User: The target is UDP-N-acetylmuramoylalanine--D-glutamate ligase from Paenibacillus, possibly just one domain of it, and the binder is a nanobody.

Target sequence: MTIYIEFCTSNSYFGTDQALQKLEGQYDCQVIEYGCLTSCGQCYLMPFAYVDGDWVEAPTAEELYDKICRRLEALAEGREPED

Starting nanobody: QVQLQESGGGLVAAGGSLRLSCAASGNVDSIKDMGWYRQAPGKERELVASILSSGVTRYADSVKGRFTISRDNAKNTVYLAMASLKPEDTAVYYCAASTKIILARRLSRLSAWDYWGQGTQVTVSS

Predicted starting complex, target first:
């Protein structure tokens, strides 16, 4: 059904919120912000999100955005996501 | 903001062929994916074929091998070439467009599409 992209509020420290909000304008998906997706400060370690339930991470929010776009393009074409 | 106009429908004998066209106008640069739906009397509107901005095409099982979707980006027009037509193909055919890239599992959902044409009737006589 609906494709969710989920990130936590604290990860916005890396600019994750700005980077991921653009996805809803480009892809038929919903970007959802949670107060807490993990425990114990993982939200401060690096940019990350769950894409359709799969954890995706990157060294920067910009690289995270690019990885997520590649995953969504694969899903649009019915292909398996690549790393 | 985007208008879609279908053409090419009509009456055709079983086994015959038709080619539908859907011309887009307005803010055409915003269009990503396009597709064709059909609705037979008393039935729900169903996906017939889609063509993604990437060029990837998909077809309903009932039309595979008989229908071909194609797209001319220079003319902002999508086509549906229909061959070996059957009475079961009788329906109003609708063009649809989306401003977002639609993920494969969402292509059959009417809510995934932002714009619709008014439809063109295809009637296949036995």
């Amino acid at each position: 059904m609906t494709i969710y992209i989920e990130f936590c509020t604290s990860n916005s420290y890396f600019g994750t919120d700005q980077a991921l909000q653009k996805l809803e304008g480009q892809y038929d998906c919903q970007v959802i912000e949670y107060g807490c997706l993990t425990s114990c400060g993982q939200c401060y370690l690096m940019p990350f999100a769950y894409v359709d339930g799969d954890w995706v991470e990157a060294p920067t929010a910009e690289e995270l955005y690019d990885k997520i776009c590649r995953r969504l393009e694969a899903l649009a074409e019915g292909r398996e996501p690549e790393d | 903001q985007v208008q879609l106009q279908e053409s090419g429908g009509g009456l055709v004998a079983a086994g015959g062929s038709l080619r539908l066209s859907c011309a887009a106008s307005g803010n055409v640069d915003s269009i990503k994916d396009m597709g064709w739906y059909r609705q037979a009397p008393g039935k729900e509107r169903e996906l017939v074929a889609s063509i993604l901005s990437s060029g990837v095409t998909r077809y309903a099982d009932s039309v595979k091998g008989r229908f071909t979707i194609s797209r001319d980006n220079a003319k902002n027009t999508v086509y549906l070439a229909m061959a070996s037509l059957k009475p079961e193909d009788t329906a109003v055919y609708y063009c649809a467009a989306s401003t977002k890239i639609i993920l494969a599992r969402r292509l059959s959902r009417l809510s995934a599409w932002d714009y619709w044409g008014q439809g063109t009737q295809v009637t296949v006589s036995s």

What does the site look like?

Advisor: It brings together the target's N-terminal M1 to I3, a stretch from E24 to C29 that runs from helix into loop, the loop residue D52, and a helix end spanning L72 to G78. The nanobody meets it with CDR2 and CDR3. Numbering is sequential along each chain and follows no antibody scheme.

Nothing here is measured: the structures are predictions, and each effect comes from comparing modelled interfaces. Every mutant is judged against the parent, the best design so far.

User: Binder S54 in CDR2 hydrogen-bonds to target E77, and A104 in CDR3 makes a backbone hydrogen bond with target L75. What do S54I and A104L do together?

Advisor: They are predicted to impair binding severely, and no reliable pose emerges. Isoleucine cannot replace the serine's hydrogen bond, and leucine may crowd the helix end, but the two effects cannot be separated.

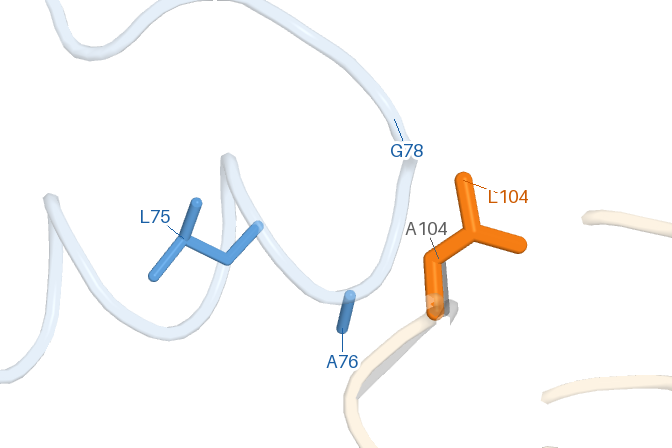
A104L near target L75, A76 and G78, with the old side chain gray, the new one orange and target residues blue. Each close-up shows one of several predicted models, with close polar atoms joined by dashes; some don't hold up in repeat predictions, and the text doesn't count them.

User: In CDR3, I101 pairs its backbone with target Q26 and D28 and rests against Y27. What about I101F?

Advisor: This mutant is predicted to bind much worse, with no dependable placement on the target. A rigid ring may fit poorly where the two backbones come so close.

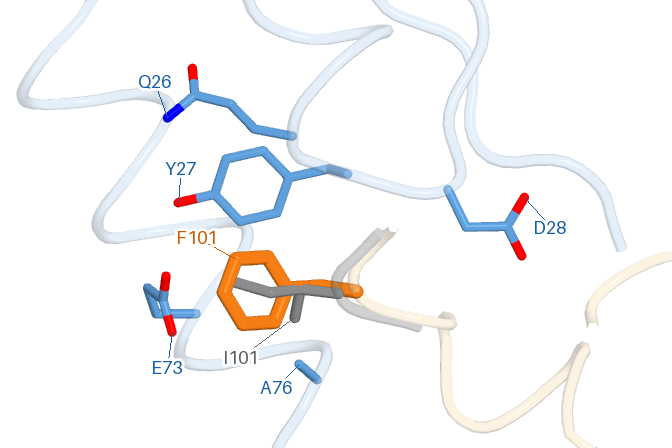
I101F laid onto the parent's pose, near target Q26, Y27 and D28.

User: CDR3's L103 lies against target I3, L72, L75 and A76, while A112 in the same loop grazes target D28. How does L103I with A112F fare?

Advisor: The pair is predicted to be strongly deleterious, and the binding mode becomes uncertain. Isoleucine branches nearer the backbone than leucine, and phenylalanine adds considerable bulk, so either could disturb the loop.

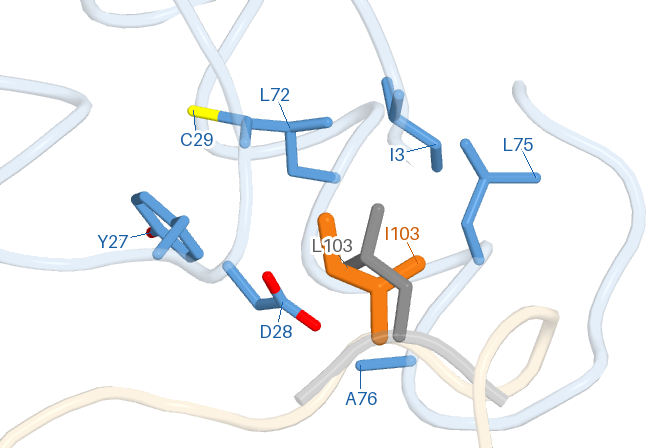
L103I among target I3, L72, L75 and A76.

User: And L103N alone, at that same hydrophobic patch?

Advisor: It is predicted to impair binding. N103 keeps only the contact with target I3, and binder R105 loses both its packing on I3 and its hydrogen bond to the target T2 backbone. A polar amide is probably a poor partner for these nonpolar side chains.

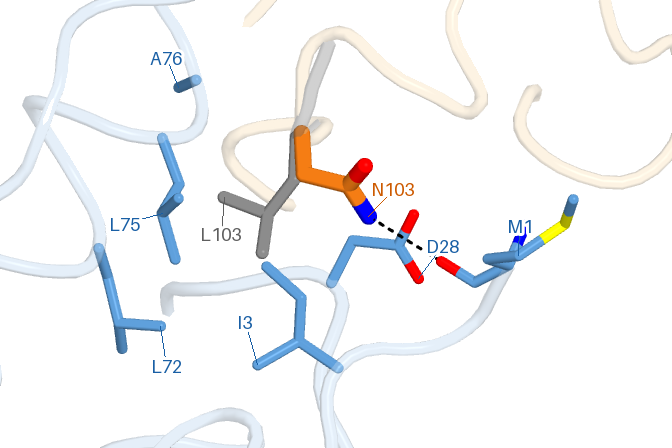
L103N with target I3, L72, L75 and A76.

User: What does I101A do to the residue that sits against target Y27 and pairs with the neighboring backbone?

Advisor: Binding is predicted to be far worse, and no convincing pose is found. Alanine could in principle make the same backbone bonds, so the isoleucine side chain probably helps hold this segment in place.

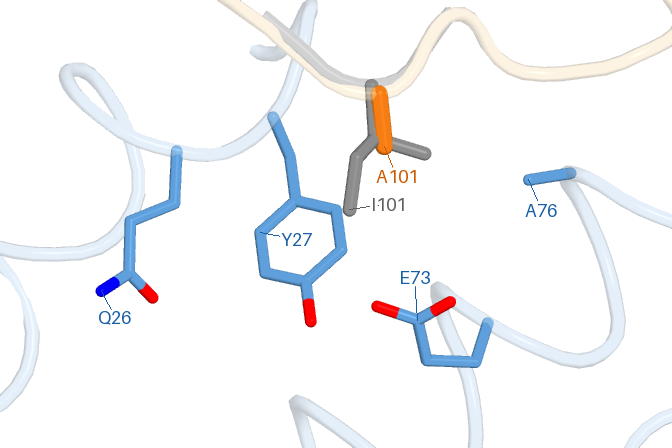
I101A beside target Q26 and Y27.

User: Binder A112 only brushes target D28. What happens with A112V?

Advisor: This swap is predicted to improve binding. V112 now packs against D28, and binder R106 gains contact with target I3, although binder S54 loses its hydrogen bond to target E77. The slightly larger side chain plausibly fills a gap at the edge of the interface. The A112V mutant becomes the parent.

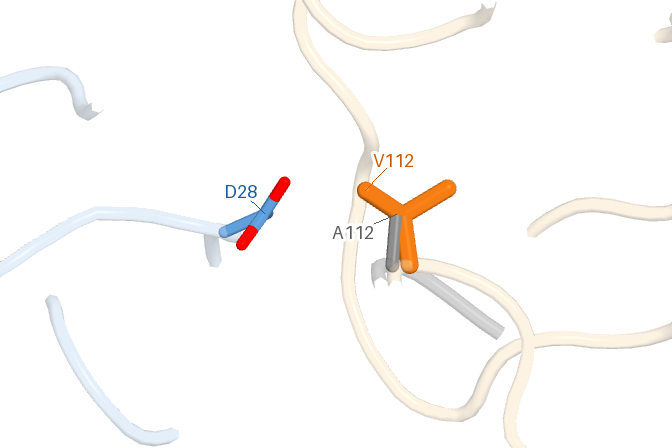
A112V next to target D28.

User: Binder A104 bonds to target L75 through its backbone. What is the effect of A104W?

Advisor: It is predicted to be highly deleterious. The backbone bond survives and the tryptophan reaches target G78, but binder R106 comes away from target I3. The added contact evidently does not compensate, perhaps because a large ring shifts the loop around the helix end.

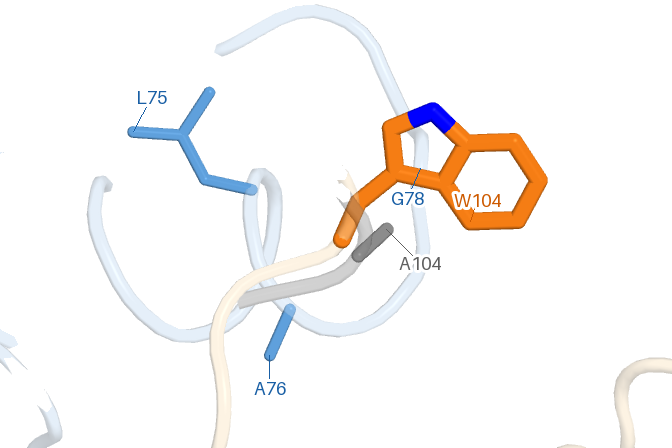
A104W by target L75, A76 and G78.

User: R105 in CDR3 forms a salt bridge with target D52 and leans on I3. How about R105L?

Advisor: The mutant is predicted to bind far worse. Leucine touches only target M1, while binder R106 gains a hydrogen bond to target T2 and loses contact with I3. The likely cost is the salt bridge, since leucine has neither the reach nor the charge to engage D52.

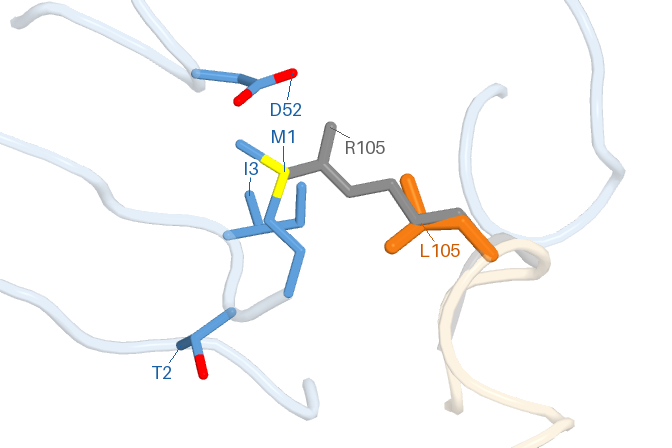
R105L with target M1, I3 and D52.

User: Also in CDR3, K100 hydrogen-bonds to the target E24 backbone and lies along Q26, Y27 and D28. R106 touches target T2 and I3 and forms a salt bridge with D28. What follows from K100Q plus R106N?

Advisor: Together they are predicted to impair binding greatly, leaving no trustworthy pose. Both remove a positive charge beside an acidic stretch of the target, which may explain it, though neither swap can be singled out.

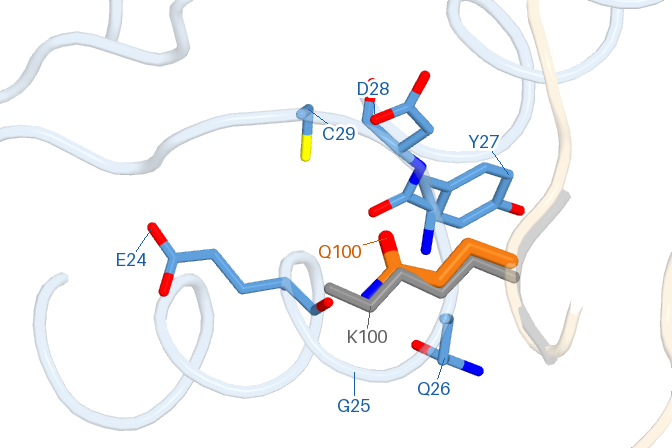
K100Q laid onto the parent's pose, along target E24, Q26, Y27 and D28.

User: Binder L103 contacts target I3, L72, L75 and A76, whereas S111 in CDR3 has no consistent partner. What about L103F with S111E?

Advisor: That combination is predicted to be beneficial. F103 keeps the leucine's contacts and adds target Y27 and D28, while E111 stays off the target. Binder R105 gains packing and a hydrogen bond at target M1, but A104 loses its bond to target L75 and R106 leaves target I3. A ring filling the patch more fully is a reasonable explanation, although a contribution from E111 cannot be excluded. Both swaps pass into the new parent.

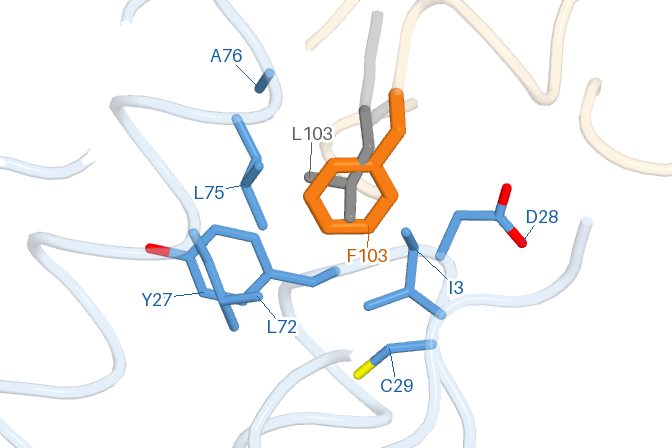
L103F among target I3, Y27, D28, L72, L75 and A76.

User: In this parent, R106 rests on and hydrogen-bonds to target T2, besides its salt bridge to D28. What does R106H do?

Advisor: It is predicted to be very deleterious. H106 touches target M1 and T2 and bonds to the M1 backbone, but the salt bridge is gone. Binder R105 loses its packing on M1 and its bond to T2. Binder F103 gains target C29 and A104 bonds to target A76, yet these apparently cannot offset a shorter, mostly uncharged side chain at 106.

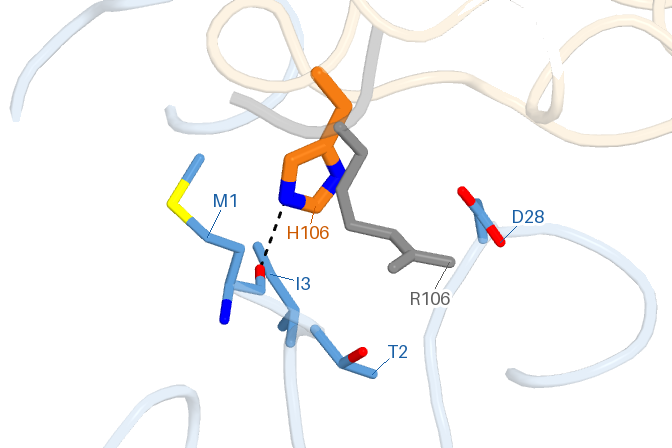
R106H near target M1, T2 and D28.

User: Binder F103 is surrounded by target I3, Y27, D28, L72, L75 and A76. And F103Y?

Advisor: Tyrosine is predicted to bind much worse, and the complex has no well-defined arrangement. The only addition is a hydroxyl, which may lack room or a hydrogen-bond partner in this largely nonpolar pocket.

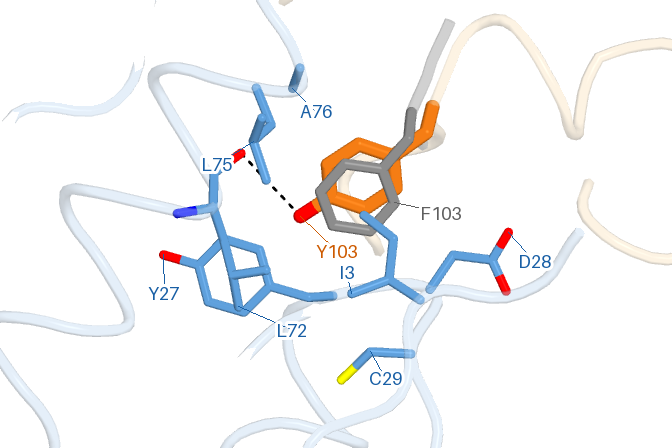
F103Y amid target I3, Y27, L72 and L75.

User: I101 still pairs with the backbone of target Q26 and D28 and touches Y27. How does I101F behave in the current parent?

Advisor: Here it is predicted to impair binding, though less drastically than in the starting design. F101 retains the backbone bonds and the Y27 contact, so the contacts do not explain the drop. The intervening swaps may help the loop tolerate the ring.

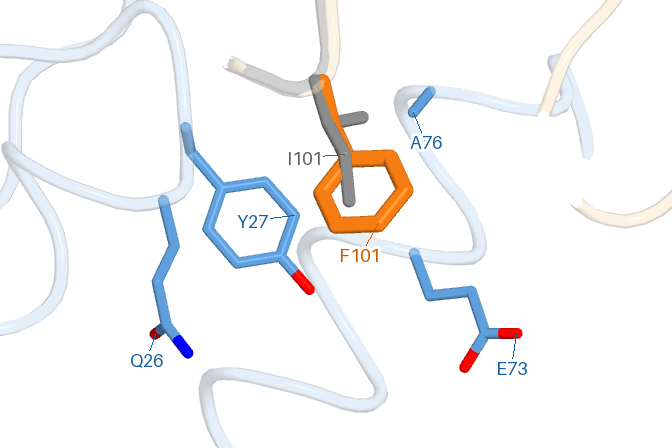
I101F alongside target Q26 and Y27.

User: Take I101S at that position, together with A104F, where the alanine now just skims target A76. What happens?

Advisor: This mutant is predicted to bind considerably worse. S101 preserves the backbone pairing and still touches target Y27, while F104 finds no stable contact. Shrinking 101 and enlarging 104 were each unfavorable in earlier mutants, so either or both may be responsible.

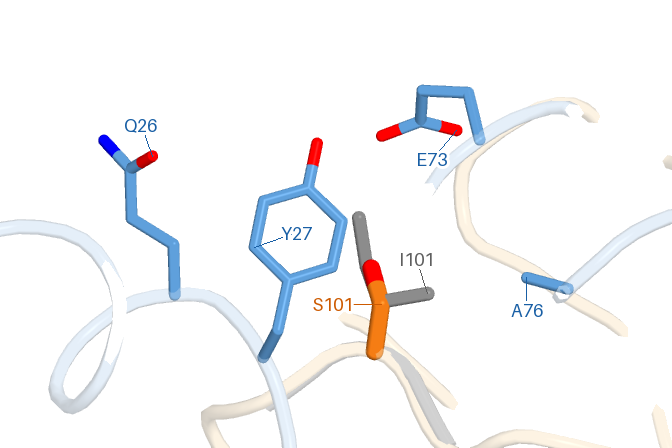
I101S next to target Q26 and Y27.

User: Binder R106 engages both target T2 and D28. What about R106K?

Advisor: The swap is predicted to be deleterious, though less so than histidine. K106 keeps the D28 salt bridge but loses T2, while binder F103 gains target C29 and A104 bonds to target A76. Charge seems to supply part of what is needed, with arginine's longer, broader end serving both partners.

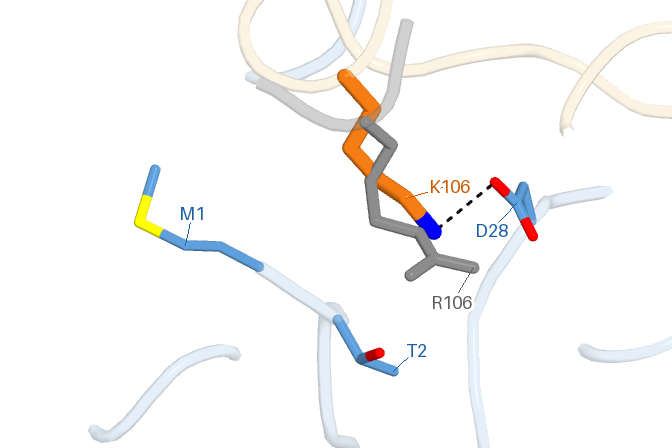
R106K with target M1, T2 and D28.

User: In CDR2, binder L52 packs against target A76. How does L52I fare?

Advisor: It is predicted to bind better. I52 itself only grazes A76, but binder A104 now makes backbone bonds with both target L75 and A76, and binder F103 reaches target C29. The benefit may be indirect, with the reshaped side chain letting CDR3 settle against the helix end. L52I is carried forward into the parent.

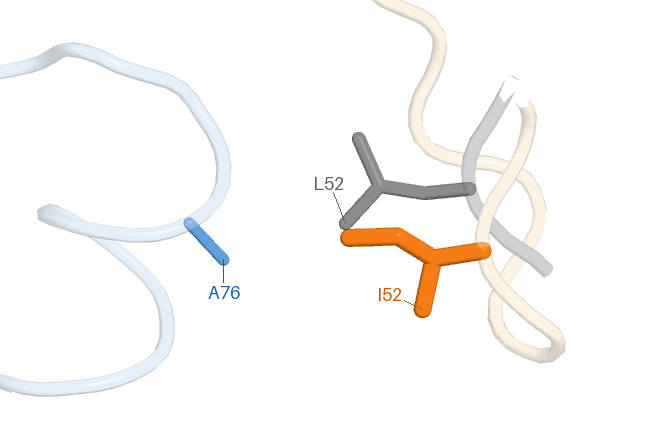
L52I beside target A76.

User: Binder F103 now touches target C29 as well as I3, Y27, D28, L72, L75 and A76. What does F103Y do in this setting?

Advisor: Once more it is predicted to impair binding sharply, without a credible pose. The same result in two parents strengthens the inference that the pocket does not accommodate the hydroxyl.

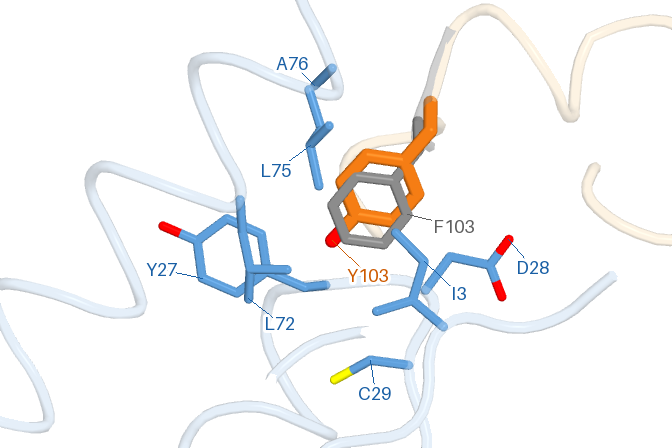
F103Y with target I3, Y27, C29, L72 and L75.

User: And F103W, among those same target residues?

Advisor: Tryptophan is predicted to be strongly deleterious, and the nanobody's placement becomes unreliable. Its double ring is probably too large or the wrong shape for the space that phenylalanine occupies.

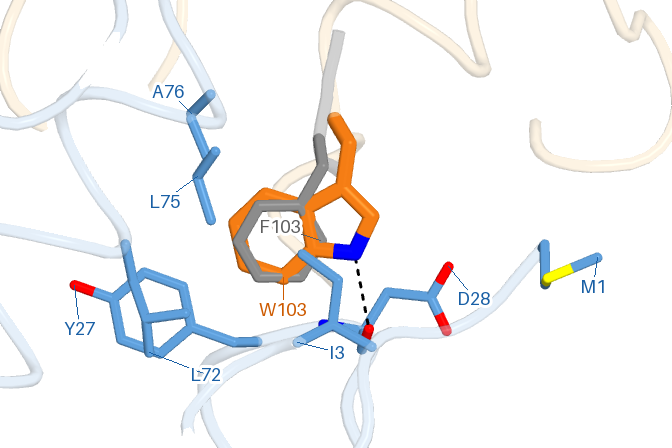
F103W among target I3, Y27, L72, L75 and A76.

User: R58 in CDR2 hydrogen-bonds to the backbone of target A76. What about R58K?

Advisor: Lysine is predicted to bind worse. It bonds to the target E77 backbone instead, and binder A104 loses its bond to target L75. Since the charge is unchanged, arginine's reach and hydrogen-bond geometry probably matter at this helix end.

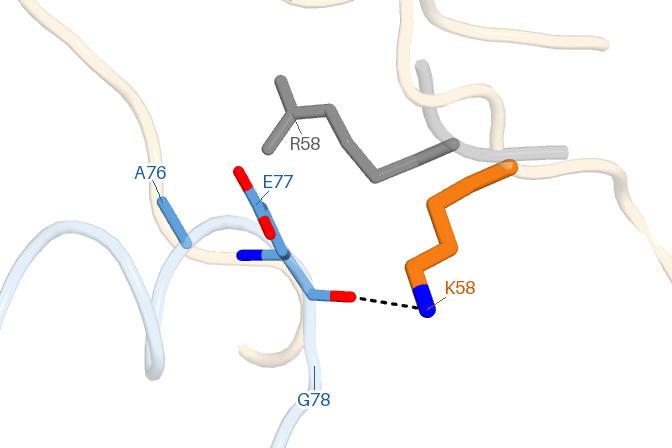
R58K near target A76, E77 and G78.

User: Which design comes out best overall?

Advisor: The one carrying L52I, L103F, S111E and A112V. It is predicted to bind far better than the starting nanobody, with a confidently modelled interface.

Its sequence: QVQLQESGGGLVAAGGSLRLSCAASGNVDSIKDMGWYRQAPGKERELVASIISSGVTRYADSVKGRFTISRDNAKNTVYLAMASLKPEDTAVYYCAASTKIIFARRLSRLEVWDYWGQGTQVTVSS

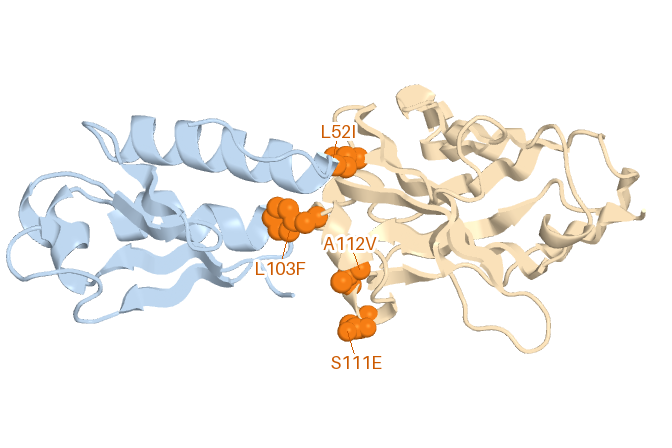
The whole final complex, with the target pale blue, the binder pale orange and the side chains that differ from the start as orange spheres.

User: So what does this target want from a binder?

Advisor: The predictions favor an interface carried mainly by CDR3. At its center, binder position 103 needs a nonpolar side chain for the pocket around target I3, Y27, L72, L75 and A76. Phenylalanine, which arrived together with S111E, appears to fit best, while asparagine, tyrosine and tryptophan fare poorly.

On either side, the favored residues support backbone pairing: isoleucine at binder 101 against target Q26 to D28, and a small alanine at binder 104 against target L75 and A76. Neither shrinking nor enlarging 101 helps, and bulk at 104 is best avoided.

The predictions also favor long, positive side chains, with binder R105 reaching target D52 and binder R106 reaching target D28. Binder K100 lies along target E24 to D28, though it was never changed alone. At the edges, valine at binder 112 and isoleucine at binder 52 are modelled as gains, and R58 suits the target's helix end. Avoid removing the positive charges or treating lysine as equivalent to arginine at 58 or 106.